The target was an acetyltransferase from Sphingobacteriaceae, possibly a single domain of the full protein. The binding site centred on a short strand near its N-terminus, with surrounding loops and helical residues forming the rim.

Target sequence: MLSIFFSSPSETEKKNTLRLGPNATIDNTTFGEHVSIGKNCYLYNSKIGSYTYLSQGVSIMNTELGKFCSIAQNVLIGGGMHPSKTFVSTSPVFYSLSKQCGTTFSDSNYFREMGKTTIGNDVWIGANVVVFDDVIIGDGAIIGAGSIVTKDVQPYSIVFGSPAKHTRFRFDGDEIKFLQKLEWWNKDEEWLKLNYKDFHQIKLFKKKYNAEDNS

Starting minibinder, 66 residues: DFYRRINPNFSLRVRGDYLYVQNGEILDIFYVGDWERLLRHVREQYSGEQLRDIERFLRDWRRAQQ

Here is the predicted structure of the unmutated complex.
């Protein structure tokens, strides 16, 4: 029988096709169409856009992840925060109701432990990347393997390192503006199927569809 | 619950509003409430003998619902 533990999908997402690898844990998470979740993934309180795939061992928490994303193995997105500046202790036992150690001294939540991470469309995240809470990763960005993303990433930026730093953009400025305006990831499936070969060269793509965008 | 084991690594089940296709370690889940969309999605992901097995299973399931 099934070796997969699975929470119910959201009622609003019932029509969507979903592929699951073994040992996936899914909680309070919604999916677009044609999402694939690799083995040993953990998903919590998130939204995963259409045509996005997660390789094995991916953990995503409190995140909106867009369409057409490629998330390589062992990526961690979100995961919570501890106070580092003014609280005497980083232990949640002094400020949280969550009972991470099975108990708490606190009568309330005095620190925001979970942020919200937003990742756009057409984003490629390499293996073993960590993305912090409250980060915004723009459409079309590329995050190099092994990077630690601590700050927002501009659309179409390629970043690497720990902490991740901008290295270059995928395209020139006019091409980026064009793609951001077109938002091809929001075109219907039939349009994408008919035109997929046009996606193989940015300059030809822009020339063809810039005229259609102006009409 | 409508279930069929095709072989040790391939089994099919309809439970509630979903078709579950277990193919080795991979589980594909399809919504069954829109017949034409269901067939389209299955045909996009499966071919050959597996597709024929799924299509026969779905026809048998649909007949059992009448």
């Amino acid at each position: 029988m099934l070796s997969i533990f699975f929470s119910s999908p959201s009622e609003t997402e019932k029509k969507n096709t979903l592929r699951l690898g073994p040992n996936a844990t899914i909680d309070n998470t919604t999916f677009g169409e044609h999402v694939s979740i690799g083995k040993n993934c953990y998903l919590y309180n998130s939204k995963i856009g259409s045509y996005t795939y997660l390789s094995q061992g991916v953990s995503i928490m409190n995140t909106e992840l867009g369409k057409f994303c490629s998330i390589a193995q062992n990526v961690l997105i979100g995961g919570g925060m501890h106070p580092s500046k003014t609280f005497v202790s980083t232990s949640p036992v002094f400020y949280s109701l969550s009972k991470q150690c099975g108990t708490t001294f606190s009568d309330s939540n005095y620190f925001r432990e979970m942020g919200k991470t937003t990742i756009g469309n057409d984003v490629w995240i390499g293996a073993n990347v960590v993305v912090f809470d409250d980060v915004i990763i723009g459409d079309g960005a590329i995050i190099g393997a092994g990077s630690i993303v601590t700050k927002d990433v501009q659309p179409y930026s390629i970043v690497f390192g720990s902490p991740a730093k901008h290295t270059r953009f995928r395209f020139d400025g006019d091409e980026i503006k064009f793609l951001q305006k077109l938002e091809w990831w929001n075109k219907d499936e039939e349009w994408l199927k008919l035109n997929y070969k046009d996606f193989h060269q940015i300059k030809l793509f822009k020339k063809k569809y810039n005229a259609e965008d102006n009409s | 619950d409508f279930y069929r084991r095709i072989n040790p690594n391939f089994s099919l089940r309809v439970r509630g509003d979903y078709l579950y296709v277990q193919n080795g370690e991979i589980l594909d889940i399809f919504y069954v409430g829109d017949w034409e969309r269901l067939l389209r999605h299955v045909r996009e992901q499966y071919s050959g003998e597996q597709l024929r097995d799924i299509e026969r299973f779905l026809r048998d399931w649909r007949r059992a619902q009448q």

In the starting model, the binder's fourth strand paired with the target strand through backbone hydrogen bonds, from binder L27 to target L20 and from binder I29 to target L18. The binder's first helix lay alongside, reaching target K15, T17, E33, H34 and K193.

All structures were computed, and each outcome came from comparing predicted interfaces rather than from measurement. Every mutant was built on the current lead, the best design up to that point.

## Mutant 1: Q45E

Q45E lowered predicted affinity relative to the starting design. Binder Q45, in the first helix, had only grazed target T17, R19 and H34, yet with glutamate the binder could not be placed reliably. Since the two side chains are similar in shape, the added negative charge was the likely cost.

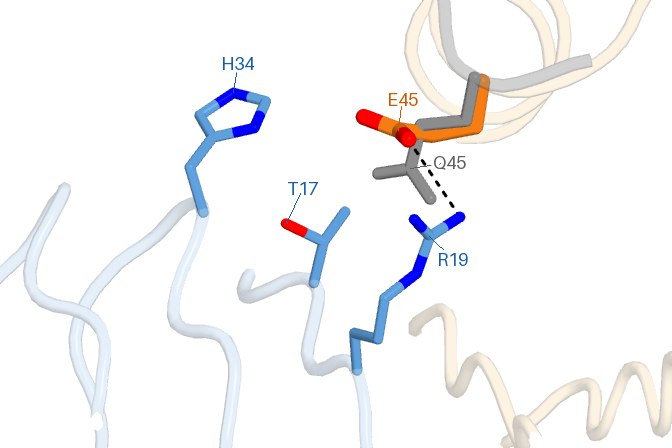
Q45E near target T17, R19 and H34, with the old side chain in gray, the new one in orange and target residues in blue. These views use one predicted model apiece and draw its polar contacts as dashes; the text follows the consensus of the predictions, so the two can differ.

## Mutant 2: H41R

Predicted affinity fell with H41R. Binder H41, on the same helix, had hydrogen-bonded to target T17 and rested against target H34. The mutant gave no dependable binding geometry, suggesting that a long, charged arginine could not stand in for the compact ring.

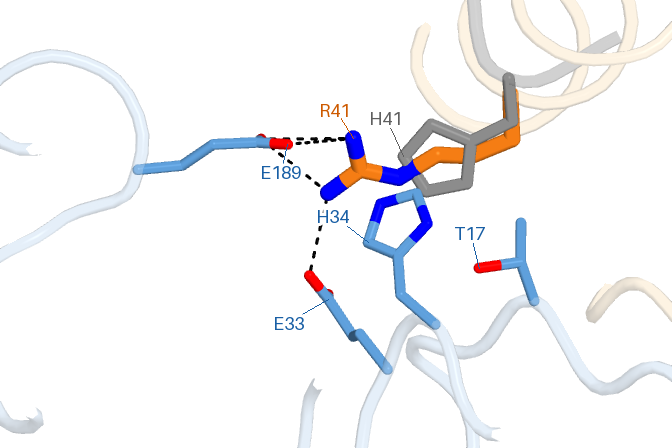
H41R with target T17, E33, H34 and E189.

## Mutant 3: R37K

With R37K, predicted affinity rose. In the binder's first helix, arginine had formed a hydrogen bond to the backbone of target K15 and a salt bridge with target E33, and lysine kept both. A turn further along, binder H41 gained a hydrogen bond to target H34. The slimmer cation may have let the helix settle more favorably. This mutant became the current lead.

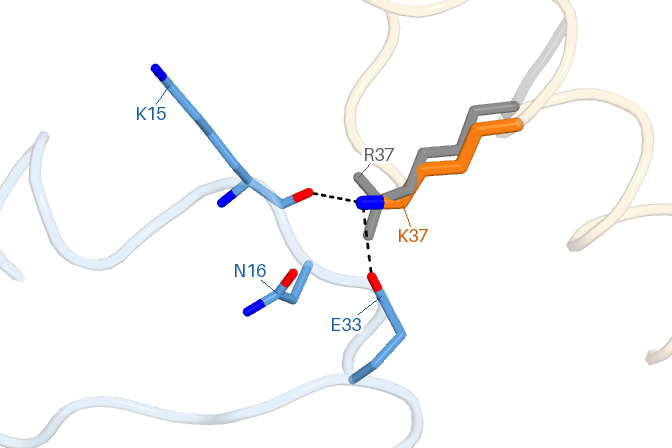
R37K beside target K15, N16 and E33.

## Mutant 4: I29V

I29V sent predicted affinity far below that of the R37K lead. Binder I29 belonged to the paired fourth strand, its backbone hydrogen-bonded to that of target L18. Valine offers the same backbone groups and suits strands well, but the complex became uncertain. Isoleucine's extra carbon probably supplied packing that supported the pairing.

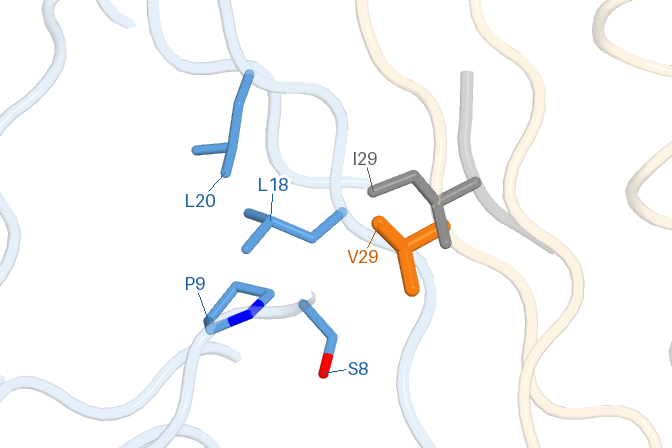
I29V among target S8, P9, L18 and L20.

## Mutant 5: Y18N

The Y18N mutant had lower predicted affinity. From the binder's third strand, Y18 had lain against target K14 and hydrogen-bonded to its backbone, whereas asparagine made no lasting contact, presumably for lack of reach and surface.

Elsewhere, binder L27 gained contact with target L20, binder Y31 met target K14, and binder Q45 formed a hydrogen bond to target R19. Binder H41, however, lost its contact with target E33 and its hydrogen bond to target H34. The gains apparently did not cover the losses.

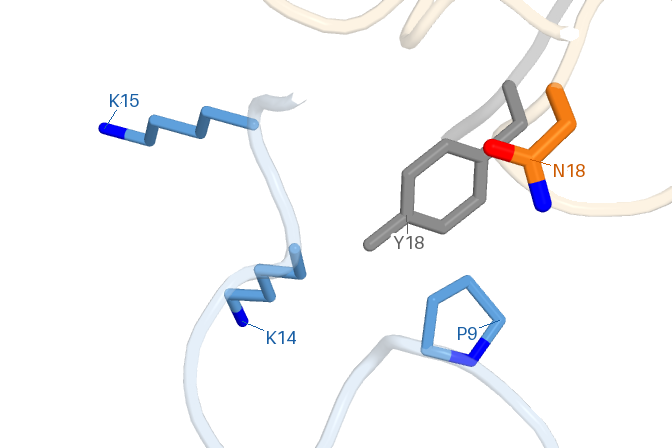
Y18N with target P9, K14 and K15.

## Mutant 6: Y46S

Predicted affinity fell steeply with Y46S. Binder Y46, a loop residue just past the first helix, had only brushed target R19, but the serine mutant had no well-defined position on the target. So faint a contact did not explain the loss. The ring may instead have supported the binder's own fold.

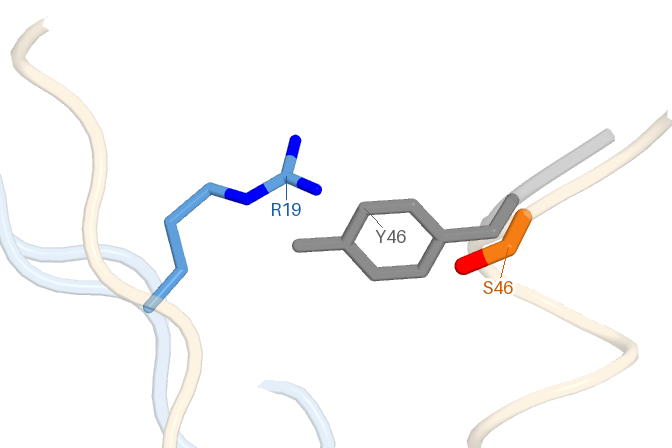
Y46S near target R19.

## Mutant 7: Y18E

Y18E gave much lower predicted affinity than the current lead. It removed the binder tyrosine that engaged target K14, and no reliable complex emerged. An acid might seem a natural partner for target K14 and K15, but the existing interaction relied on packing and a backbone hydrogen bond, which opposite charge apparently could not replace.

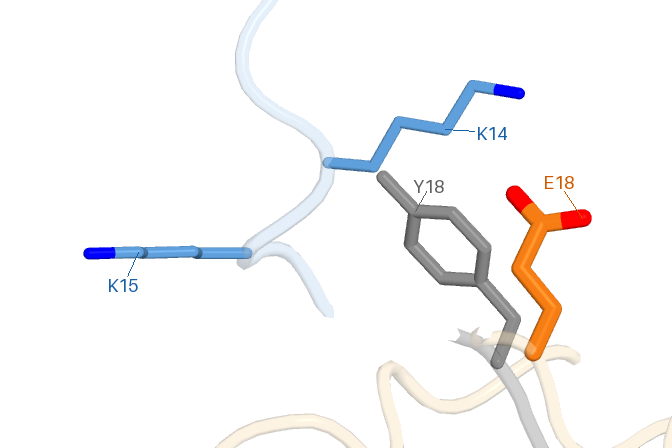
Y18E beside target K14 and K15.

## Mutant 8: Y31D

A large fall in predicted affinity followed Y31D. Binder Y31, in the fourth strand, had leaned on target K15, and with aspartate the docking was uncertain. An aromatic ring can cover the hydrocarbon stem of a lysine, while aspartate is short and a poor strand former. Either difference could have contributed.

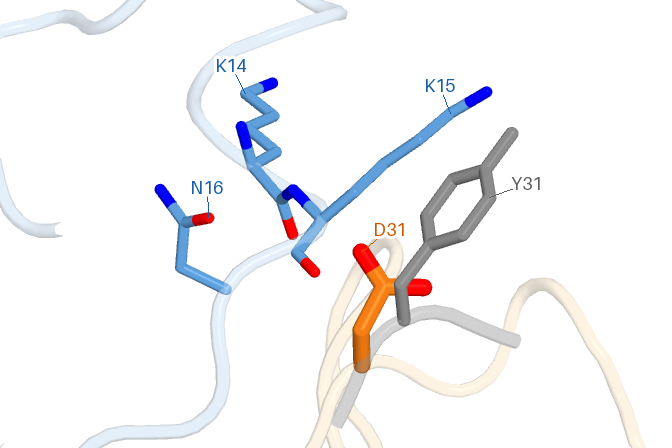
Y31D with target K14, K15 and N16.

## Mutant 9: Q45R

For Q45R, predicted affinity was lower. Where the binder's glutamine had skimmed target T17, R19 and H34, arginine pressed against R19. That brought positive charges close together, and the repulsion probably outweighed the added contact.

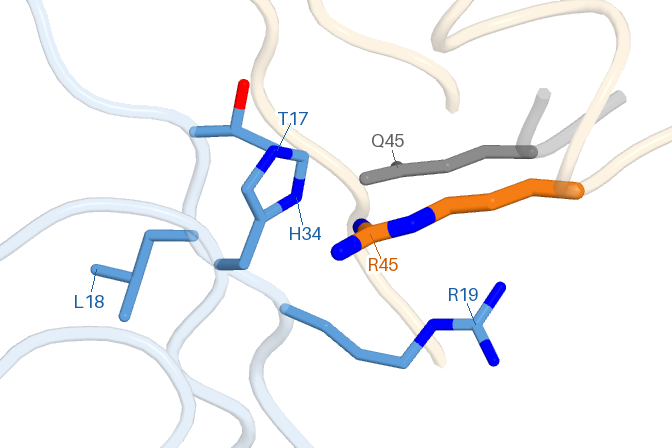
Q45R among target T17, L18, R19 and H34.

## Mutant 10: L27N

L27N lowered predicted affinity sharply. Binder L27 had joined the fourth strand to target L20 through a backbone hydrogen bond, and the mutant could not be positioned with confidence. Although asparagine could in principle make that bond, its short polar side chain and weak preference for strands may have unsettled the pairing.

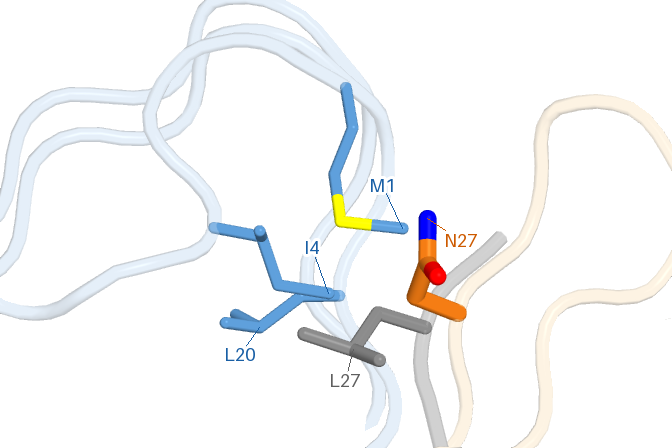
L27N with target M1, I4 and L20.

## Mutant 11: Y18Q

Predicted affinity was far lower with Y18Q. Without the binder tyrosine against target K14, the model again found no trustworthy arrangement. Glutamine is neutral, so charge alone was unlikely to explain the earlier glutamate result. All three replacements lacked the aromatic ring, though the contacts did not reveal why asparagine cost the least.

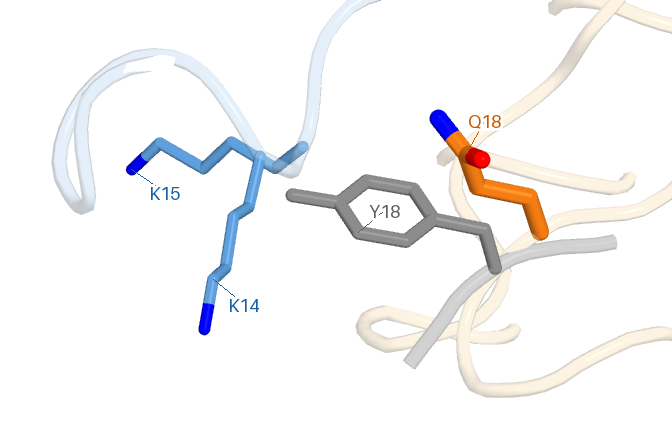
Y18Q near target K14 and K15.

## Mutant 12: Q45M

Q45M raised predicted affinity by a large margin. The glancing contacts of binder Q45 with target T17, R19 and H34 gave way to methionine nestled against T17. A flexible, nonpolar side chain plausibly suited the threonine's methyl group, and it avoided the charges introduced by glutamate and arginine. R37K+Q45M became the current lead.

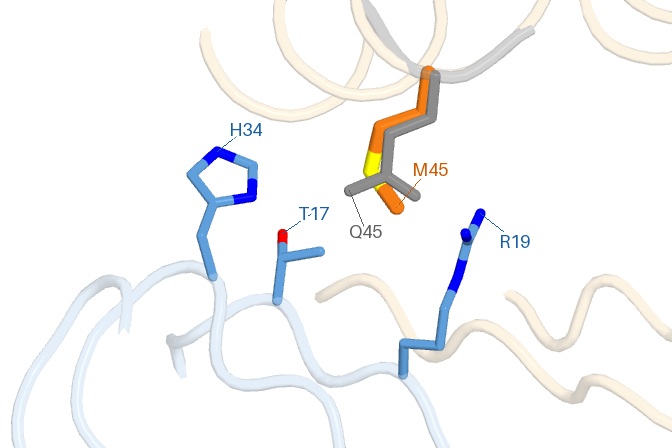
Q45M with target T17, R19 and H34.

## Mutant 13: K37R

When K37R restored the starting residue in the new lead, predicted affinity fell. Arginine kept the binder's hydrogen bond to the target K15 backbone and its salt bridge with target E33, and it added a hydrogen bond to target N16. These contacts did not account for the fall, but lysine was now preferred with either glutamine or methionine at binder position 45. K37 was retained.

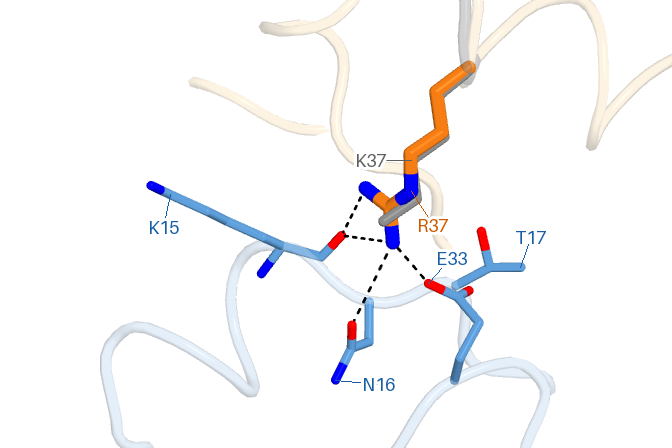
K37R among target K15, N16, T17 and E33.

## Mutant 14: L27R

L27R left predicted affinity lower than the current lead's. The backbone hydrogen bond from binder position 27 to target L20 survived, which pointed to a side-chain effect. Arginine's long hydrocarbon stem may have imitated leucine better than asparagine had in the earlier lead, but both results suggested a preference for a nonpolar residue.

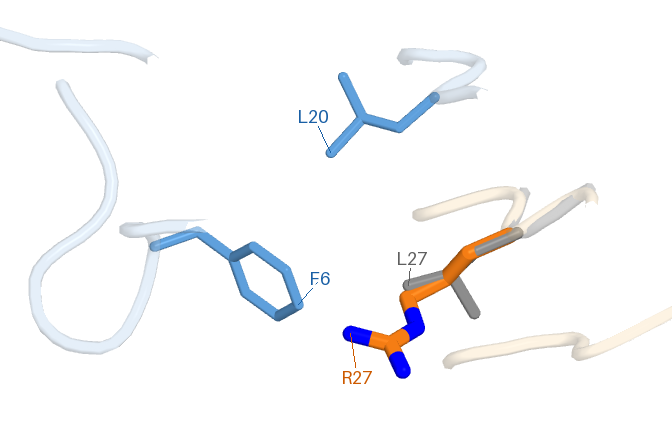
L27R beside target F6 and L20.

## Mutant 15: E25Q

With E25Q, predicted affinity fell. Binder E25, in the loop before the fourth strand, had touched target L2 and P22, while glutamine kept only P22. Losing L2 may have been the cost. Glutamate had made no salt bridge to the target, so the role of its charge remained unclear.

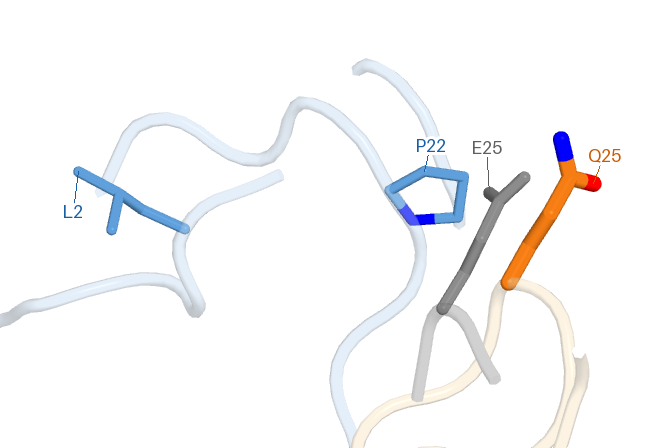
E25Q with target L2 and P22.

## Mutant 16: D28A

Predicted affinity was essentially unchanged by D28A. Binder D28, in the fourth strand, had sat against target R19 and formed a salt bridge with it. The alanine mutant docked differently, with A28 only just reaching target T29 and T30. Because the result described another arrangement, it did not show that the salt bridge was dispensable in the original one. The mutation was not carried forward.

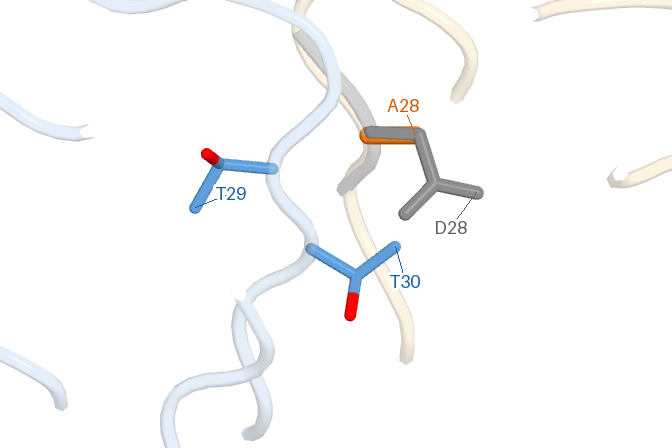
D28A near target T29 and T30, with the old binder laid onto the new pose.

## The final design

The best design was R37K+Q45M, with a confidently modelled interface and much higher predicted affinity than the start.

Final sequence: DFYRRINPNFSLRVRGDYLYVQNGEILDIFYVGDWEKLLRHVREMYSGEQLRDIERFLRDWRRAQQ

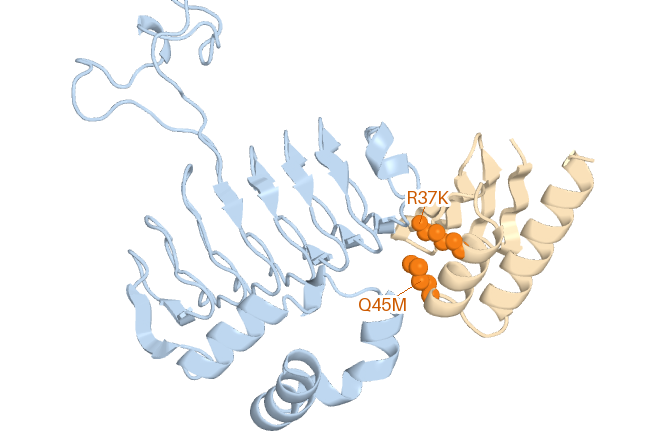
The whole final complex, with the target in pale blue, the binder in pale orange and the R37K+Q45M side chains as orange spheres.

## What this target wants

The predictions favored a binder strand paired with target L18 and L20, carrying leucine at binder position 27 and isoleucine at 29. They also favored tyrosines at binder positions 18 and 31, lying against target K14 and K15, and glutamate at 25, beside target L2 and P22.

On the binder helix, the preferred residues were lysine at 37 for target E33 and the K15 backbone, histidine at 41 for target T17 and H34, and nonpolar methionine at 45 for target T17, which brought the largest gain. The final model also placed binder I26 against target R19 and binder F30 against target T17, with salt bridges from binder R40 to target E189 and from binder E44 to target K193, though these positions were never varied.

In the binder, the predictions disfavored charge of either sign at 45, arginine at 37 or 41, polar replacements at 27, shortening I29, and exchanging Y18, Y31 or even the peripheral Y46 for smaller polar residues. Beside target K14 and K15, they favored aromatic packing over an acidic side chain.